A methionine sits midway along a helix of the target, a type II toxin-antitoxin system RelE/ParE family toxin, in a nonpolar patch edged by charged residues. The starting design, an 84-residue helical minibinder, is modelled lying across it. All structures and binding outcomes here come from computation, not measurement.

Target sequence: MIQSFGNKETEAVFKRQRTRRFGAFQKPALVKLLMLHAATRIEDLRVPPGNRLEALKGDRAGQYSIRINQQWRICFRFENGDAYDVEISDYH

Starting binder: SEEERRIAERAPEFAARFGKAAREVLLPEEGEPSESQLKLLDELMGIFLELKEEAKRYGIDPRVVDEAARAALEEVREWHRRRQ

The binder's first helix covers that methionine, target Met35, along with nearby Leu34 and Ala38, while its second helix reaches target Lys27, Val47 and Pro48. Each mutant is made from the running best, initially the starting binder.

## Mutant 1

How's binding affected by Arg10Gln+Val25Ala?

Prediction: It isn't, really, and neither edit is kept. Binder Arg10 hydrogen-bonds to target Thr40 and forms a salt bridge with Asp44, but lies near the like-charged Arg41. Neutral glutamine trades these interactions for a hydrogen bond to Arg41, perhaps an even exchange. Binder Ala25 stops packing against target Arg16 but retains the backbone hydrogen bond to it and the contact with Leu34.

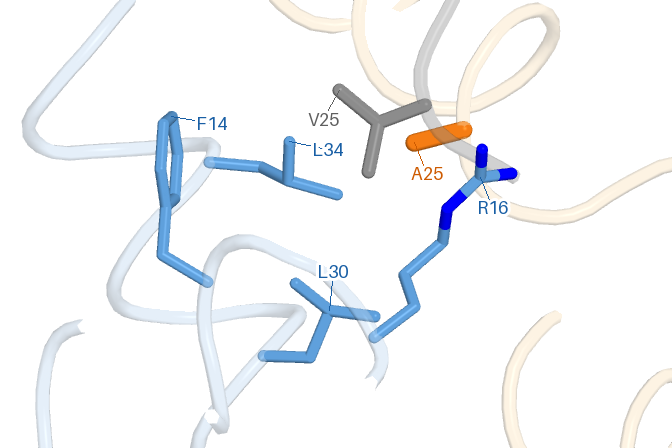
Val25Ala beside target Phe14, Arg16, Leu30 and Leu34, with the old side chain gray, the new one orange and target residues blue. Only one of the repeated predictions is pictured each time, with dashes for its possible hydrogen bonds; only those that persist from model to model count as bonds in the text.

## Mutant 2

How would Val25Ala+Leu73Phe change the binder's engagement with the target?

Prediction: It leaves engagement about the same, so the running best stands. Binder Ala25 again keeps its backbone bond to target Arg16 and rests on Leu34, suggesting that valine's extra bulk is dispensable. Position 73, in the binder's third helix, makes no lasting target contact with either side chain.

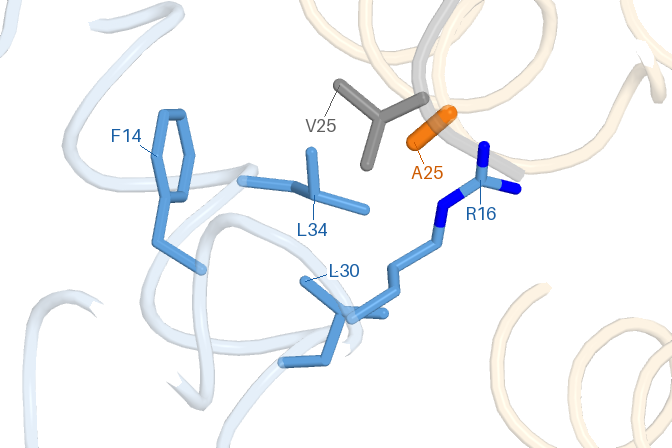
Val25Ala with target Phe14, Arg16, Leu30 and Leu34.

## Mutant 3

Consider Leu26Met+Ser36Glu. Does it raise, lower, or preserve binding to the target?

Prediction: Roughly preserves it, though in a different pose. Binder Leu26 meets target Arg16 and Leu34, whereas Met26 lies against target Met35, Val47 and Pro48, another nonpolar surface. Binder position 36 loses its faint contact with target Lys27. Neither edit is carried forward.

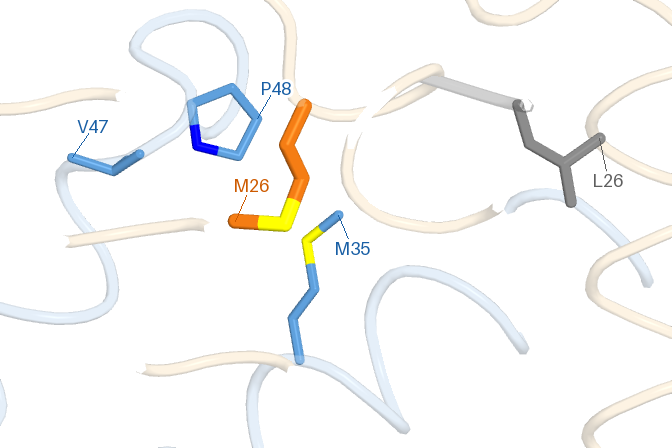
Leu26Met with target Met35, Val47 and Pro48, the old binder overlaid on the new pose.

## Mutant 4

Would the binder bind better or worse after Arg17Tyr+Ser36Glu?

Prediction: Worse, apparently, and the pair is dropped. Binder Arg17 rests on target Ala38 and Thr40, but the mutant cannot be placed reliably. Since Ser36Glu is tolerated in mutant 3, albeit in another pose, the likelier cause is a rigid ring replacing arginine's flexible chain.

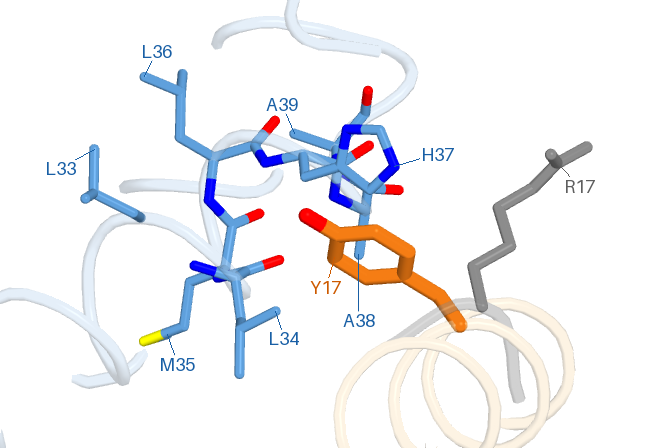
Arg17Tyr overlaid on the earlier pose, beside target residues Leu33 through Ala39.

## Mutant 5

Will the target be bound less tightly after Leu26Arg+Glu54Phe?

Prediction: Yes, less tightly, so the running best stays. Binder Leu26 touches target Leu34 and makes a backbone hydrogen bond to Arg16, while binder Glu54 touches target Val47. The new arginine might repel target Arg16, but there is no dependable pose to check this against.

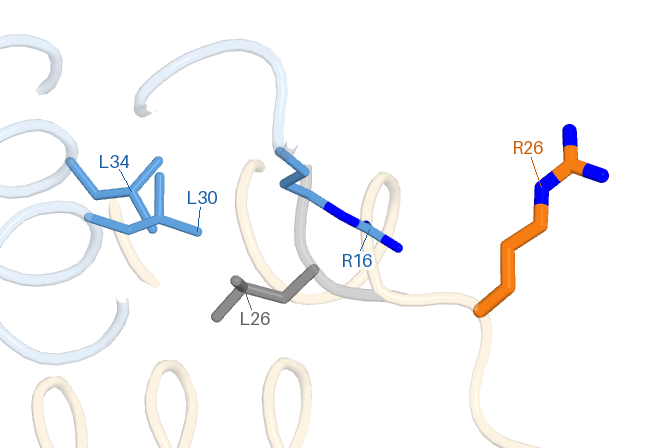
Leu26Arg overlaid on the earlier pose, with target Arg16, Leu30 and Leu34.

## Mutant 6

Does Arg17Ile+Glu43Asp weaken or strengthen binding to the target?

Prediction: Weakens it, and both edits are discarded. No convincing pose emerges. Branched isoleucine may not reach across target Ala38 and Thr40 as arginine does. Binder Glu43 only grazes target Lys27, Pro28 and Val31, though shortening it could also contribute.

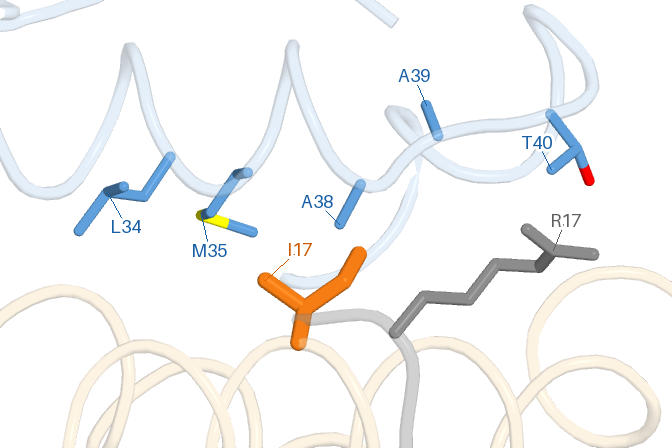
Arg17Ile overlaid on the earlier pose, near target Met35, Ala38 and Thr40.

## Mutant 7

How's binding affected by Arg10Ser+Phe18Trp?

Prediction: Negatively, and the running best is unchanged. Serine is probably too short for binder Arg10's bonds to target Thr40 and Asp44. Tryptophan may crowd the spot where binder Phe18 fits against target Leu34, Met35 and Ala38. With the mutant's placement uncertain, either could be responsible.

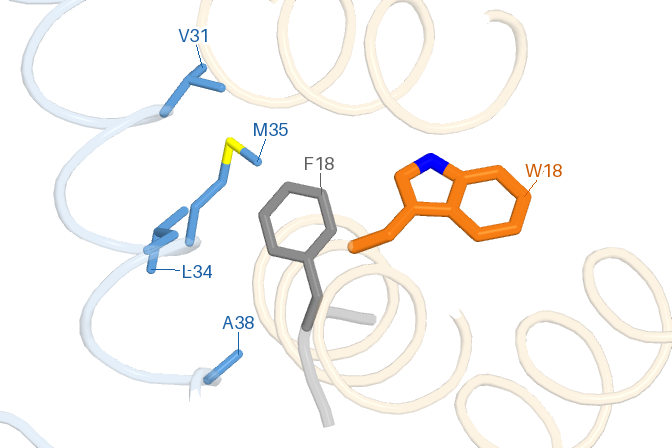
Phe18Trp overlaid on the earlier pose, with target Val31, Leu34, Met35 and Ala38.

## Mutant 8

How would Arg10Glu+Ala21Gly change the binder's engagement with the target?

Prediction: It weakens engagement, leaves the pose unresolved and is not kept. Glutamate could suit target Arg41, but may repel target Asp44, formerly a salt-bridge partner. Binder Ala21 only brushes target Leu34 and His37, yet glycine there could loosen the first helix.

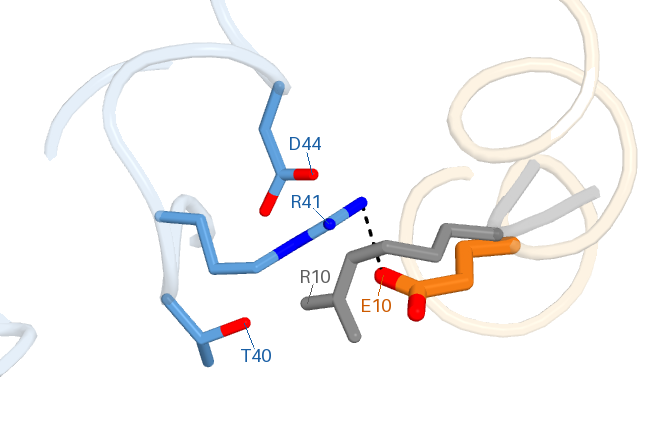
Arg10Glu with target Thr40, Arg41 and Asp44.

## Mutant 9

Consider Ile7His+Leu26Gln. Does it raise, lower, or preserve binding?

Prediction: Lowers it, so the starting binder remains the running best. Binder Ile7 lies against target Glu43, Arg46 and Val47, and binder Leu26 against target Leu34. More polar side chains may pack less well at these sites, although the mutant yields no trustworthy pose to show it.

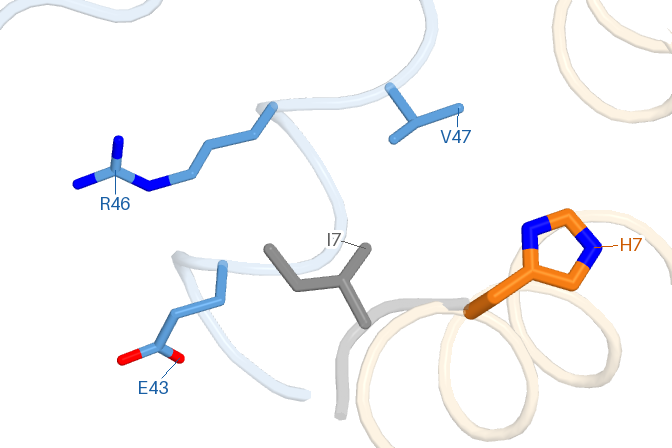
Ile7His overlaid on the earlier pose, with target Glu43, Arg46 and Val47.

## Mutant 10

Would the binder bind better or worse after Val25Gln+Leu26Val?

Prediction: Better, and this becomes the running best. The binder's longer Gln25 reaches target Phe14 while keeping Leu34, and its shorter Val26 only skims target Arg16 and Leu34. Both positions lose their backbone bonds to Arg16, while binder Lys39 gains contact with target Lys27. The smaller residue may make room for the larger, but their contributions cannot be separated.

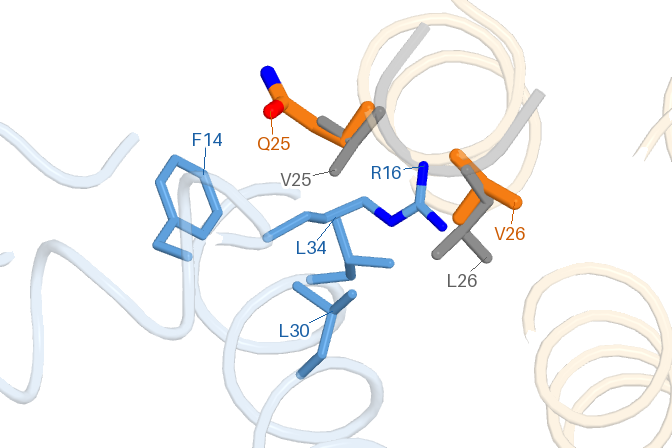
Val25Gln+Leu26Val with target Phe14, Arg16, Leu30 and Leu34.

## Mutant 11

Will the target be bound less tightly after Gln37Glu+Lys52Phe?

Prediction: No, far more tightly, and both edits join the running best. Binder Lys52 has no stable target contact, whereas Phe52 settles against target Val47 and Pro48, nonpolar loop residues well suited to an aromatic ring. Binder position 37 lets go of target Arg16.

The pose also shifts: binder Phe18 gains target Val31, binder Leu40 gains target Arg16, and binder Gln25 hydrogen-bonds to the backbone of target Phe14, while binder Ile47 leaves target Met35. The new ring is a plausible driver, though neither edit is tested alone.

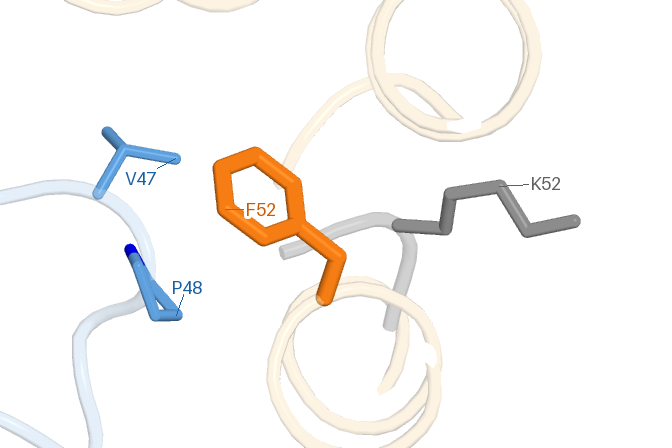
Lys52Phe with target Val47 and Pro48, the old binder overlaid on the new pose.

## Mutant 12

Does Arg10Leu+Ile47Glu weaken or strengthen binding to the target?

Prediction: Weakens it greatly, and the pair is dropped. Binder position 10 moves from target Arg41 to Val47. Binder Ile47 covers target Lys27, Pro28 and Val31; glutamate loses Pro28 and forms no salt bridge with Lys27. An unpaired charge against nonpolar Val31 may be costly, and binder Leu40 and Leu44 also lose target Lys27.

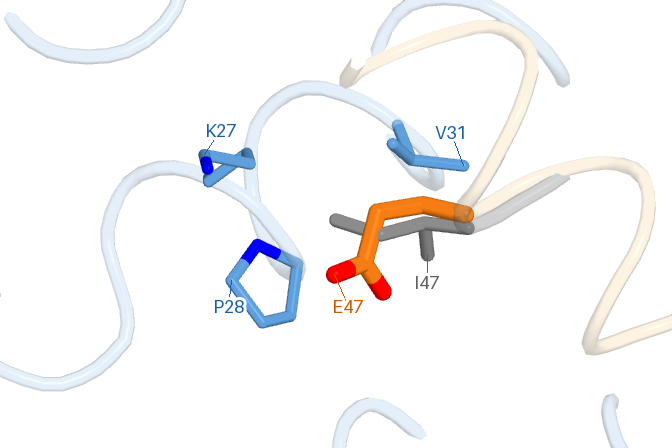
Ile47Glu with target Lys27, Pro28 and Val31.

## Mutant 13

How's binding affected by Glu13Arg+Ala68Leu?

Prediction: Very negatively, so the running best stands. Neither binder position, in the first and third helices respectively, steadily touches the target before or after. Binder Ile7 slips from target Glu43 to Val47, but the contacts do not explain so large a loss.

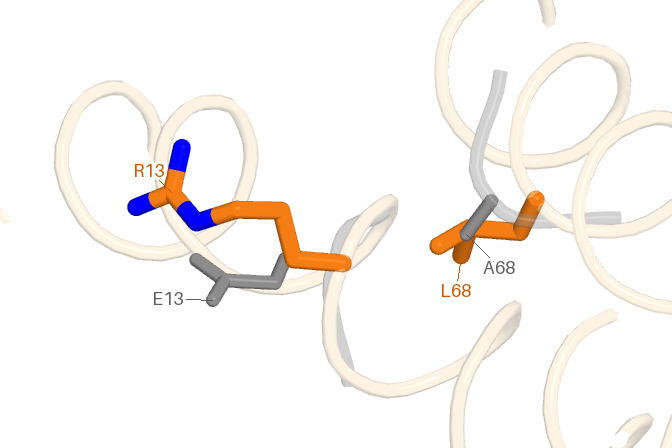
Glu13Arg+Ala68Leu, with no target residue near enough to draw.

## Mutant 14

How would Phe14Val+Phe48Ala change the binder's engagement with the target?

Prediction: It weakens engagement and is set aside. Binder Phe14 spans target Met35, Ala38, Ala39 and Asp44, whereas valine reaches only Asp44 and Val47. Binder Phe48 also presses on target Met35, which alanine hardly reaches. Stripping two rings from this methionine probably leaves the nonpolar patch poorly covered.

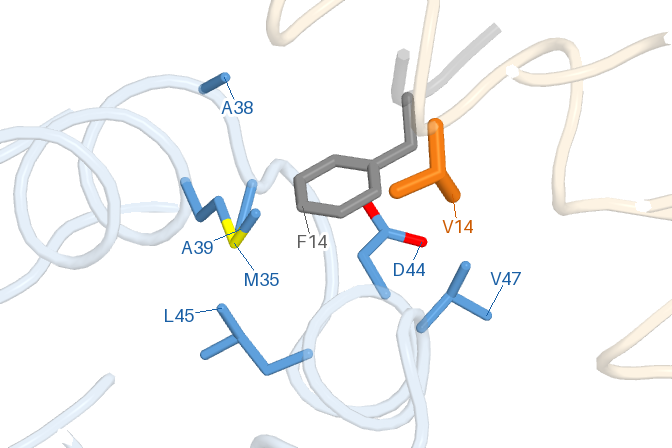
Phe14Val with target Met35, Ala38, Ala39, Asp44, Leu45 and Val47.

## Mutant 15

Consider Phe14Asn+Phe18Leu. Does it raise, lower, or preserve binding?

Prediction: Lowers it sharply, and neither edit is kept. The binder's polar Asn14 retains only target Asp44, while its Leu18 holds target Leu34 and Met35 but loses Val31. The pose shifts, and binder Gln25 loses its hydrogen bonds to target Phe14 and Arg16. A new salt bridge from binder Glu37 to target Arg16 apparently cannot compensate.

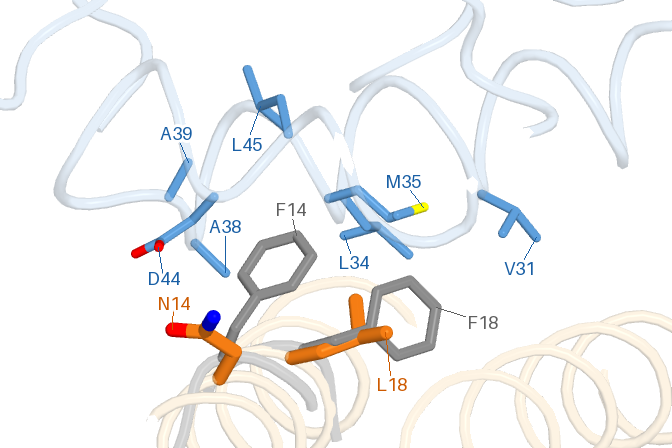
Phe14Asn+Phe18Leu near target Val31, Leu34, Met35, Ala38 and Asp44.

## Mutant 16

Would the binder bind better or worse after Arg10Val+Ala22Ser?

Prediction: Far worse, with no reliable placement, so the running best stays. Binder Arg10 lies along target Arg41 despite their like charges, and binder Ala22 just reaches target Leu34. Valine has less reach than arginine, and both replacements favor helices less, so the first helix itself may suffer.

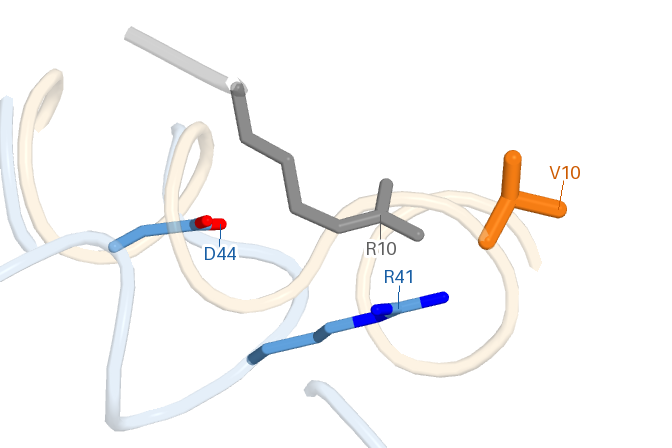
Arg10Val overlaid on the earlier pose, with target Arg41 and Asp44.

## Mutant 17

Will the target be bound less tightly after Arg17Met+Leu40Asp?

Prediction: No, about equally tightly, and the edits are not adopted. Binder Met17 keeps arginine's contacts with target Ala38 and Thr40, suggesting that a long, flexible chain matters more here than charge. Binder Leu40 leans on target Arg16 and Lys27, and aspartate forms salt bridges with both. Their benefit may be offset by lost nonpolar packing and the cost of shedding water.

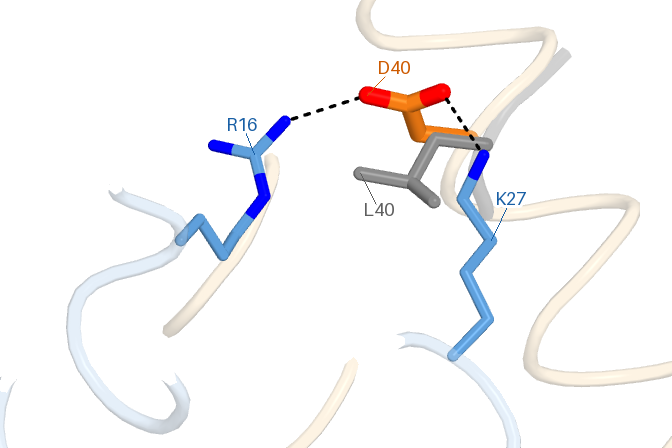
Leu40Asp with target Arg16 and Lys27.

## The overall best

Which design comes out ahead?

Mutant 11 does. It carries Val25Gln+Leu26Val+Gln37Glu+Lys52Phe, has a confidently modelled interface, and is predicted to bind far better than the starting binder.

Final sequence: SEEERRIAERAPEFAARFGKAAREQVLPEEGEPSESELKLLDELMGIFLELFEEAKRYGIDPRVVDEAARAALEEVREWHRRRQ

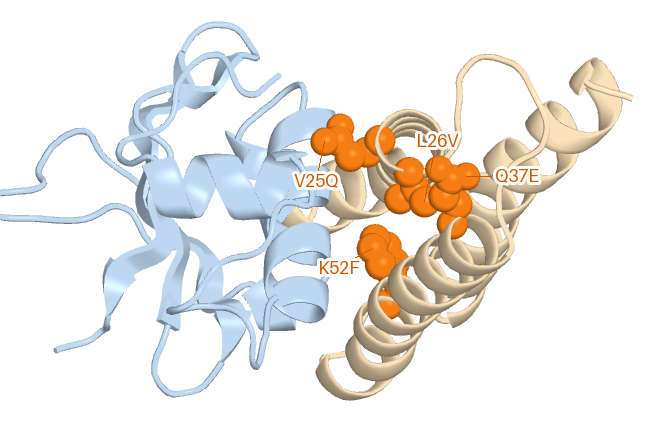
The whole final complex, with the target pale blue, the binder pale orange and side chains that differ from the start as orange spheres.

What does this target want from a binder?

The predictions favor broad nonpolar coverage: aromatic rings at binder positions 14, 18 and 48 around target Met35, another at 52 against target Val47 and Pro48, and aliphatic chains at binder 44 and 47 over target Val31. At the edges, they favor binder Gln25, paired with Val26, reaching target Phe14, and binder Ile7 beside target Glu43 and Arg46. Long, flexible chains appear to suit binder positions 10 (arginine or glutamine) and 17 (arginine or methionine), while 40 accepts leucine or aspartate.

Because the edits come in pairs, each warning is an inference. On the binder, the predictions argue against shrinking the central rings, tryptophan at 18, acidic residues at 10 or 47, short or branched chains at 10, tyrosine or isoleucine at 17, and long polar chains at 26. They also caution against assuming that positions outside the interface can be changed freely.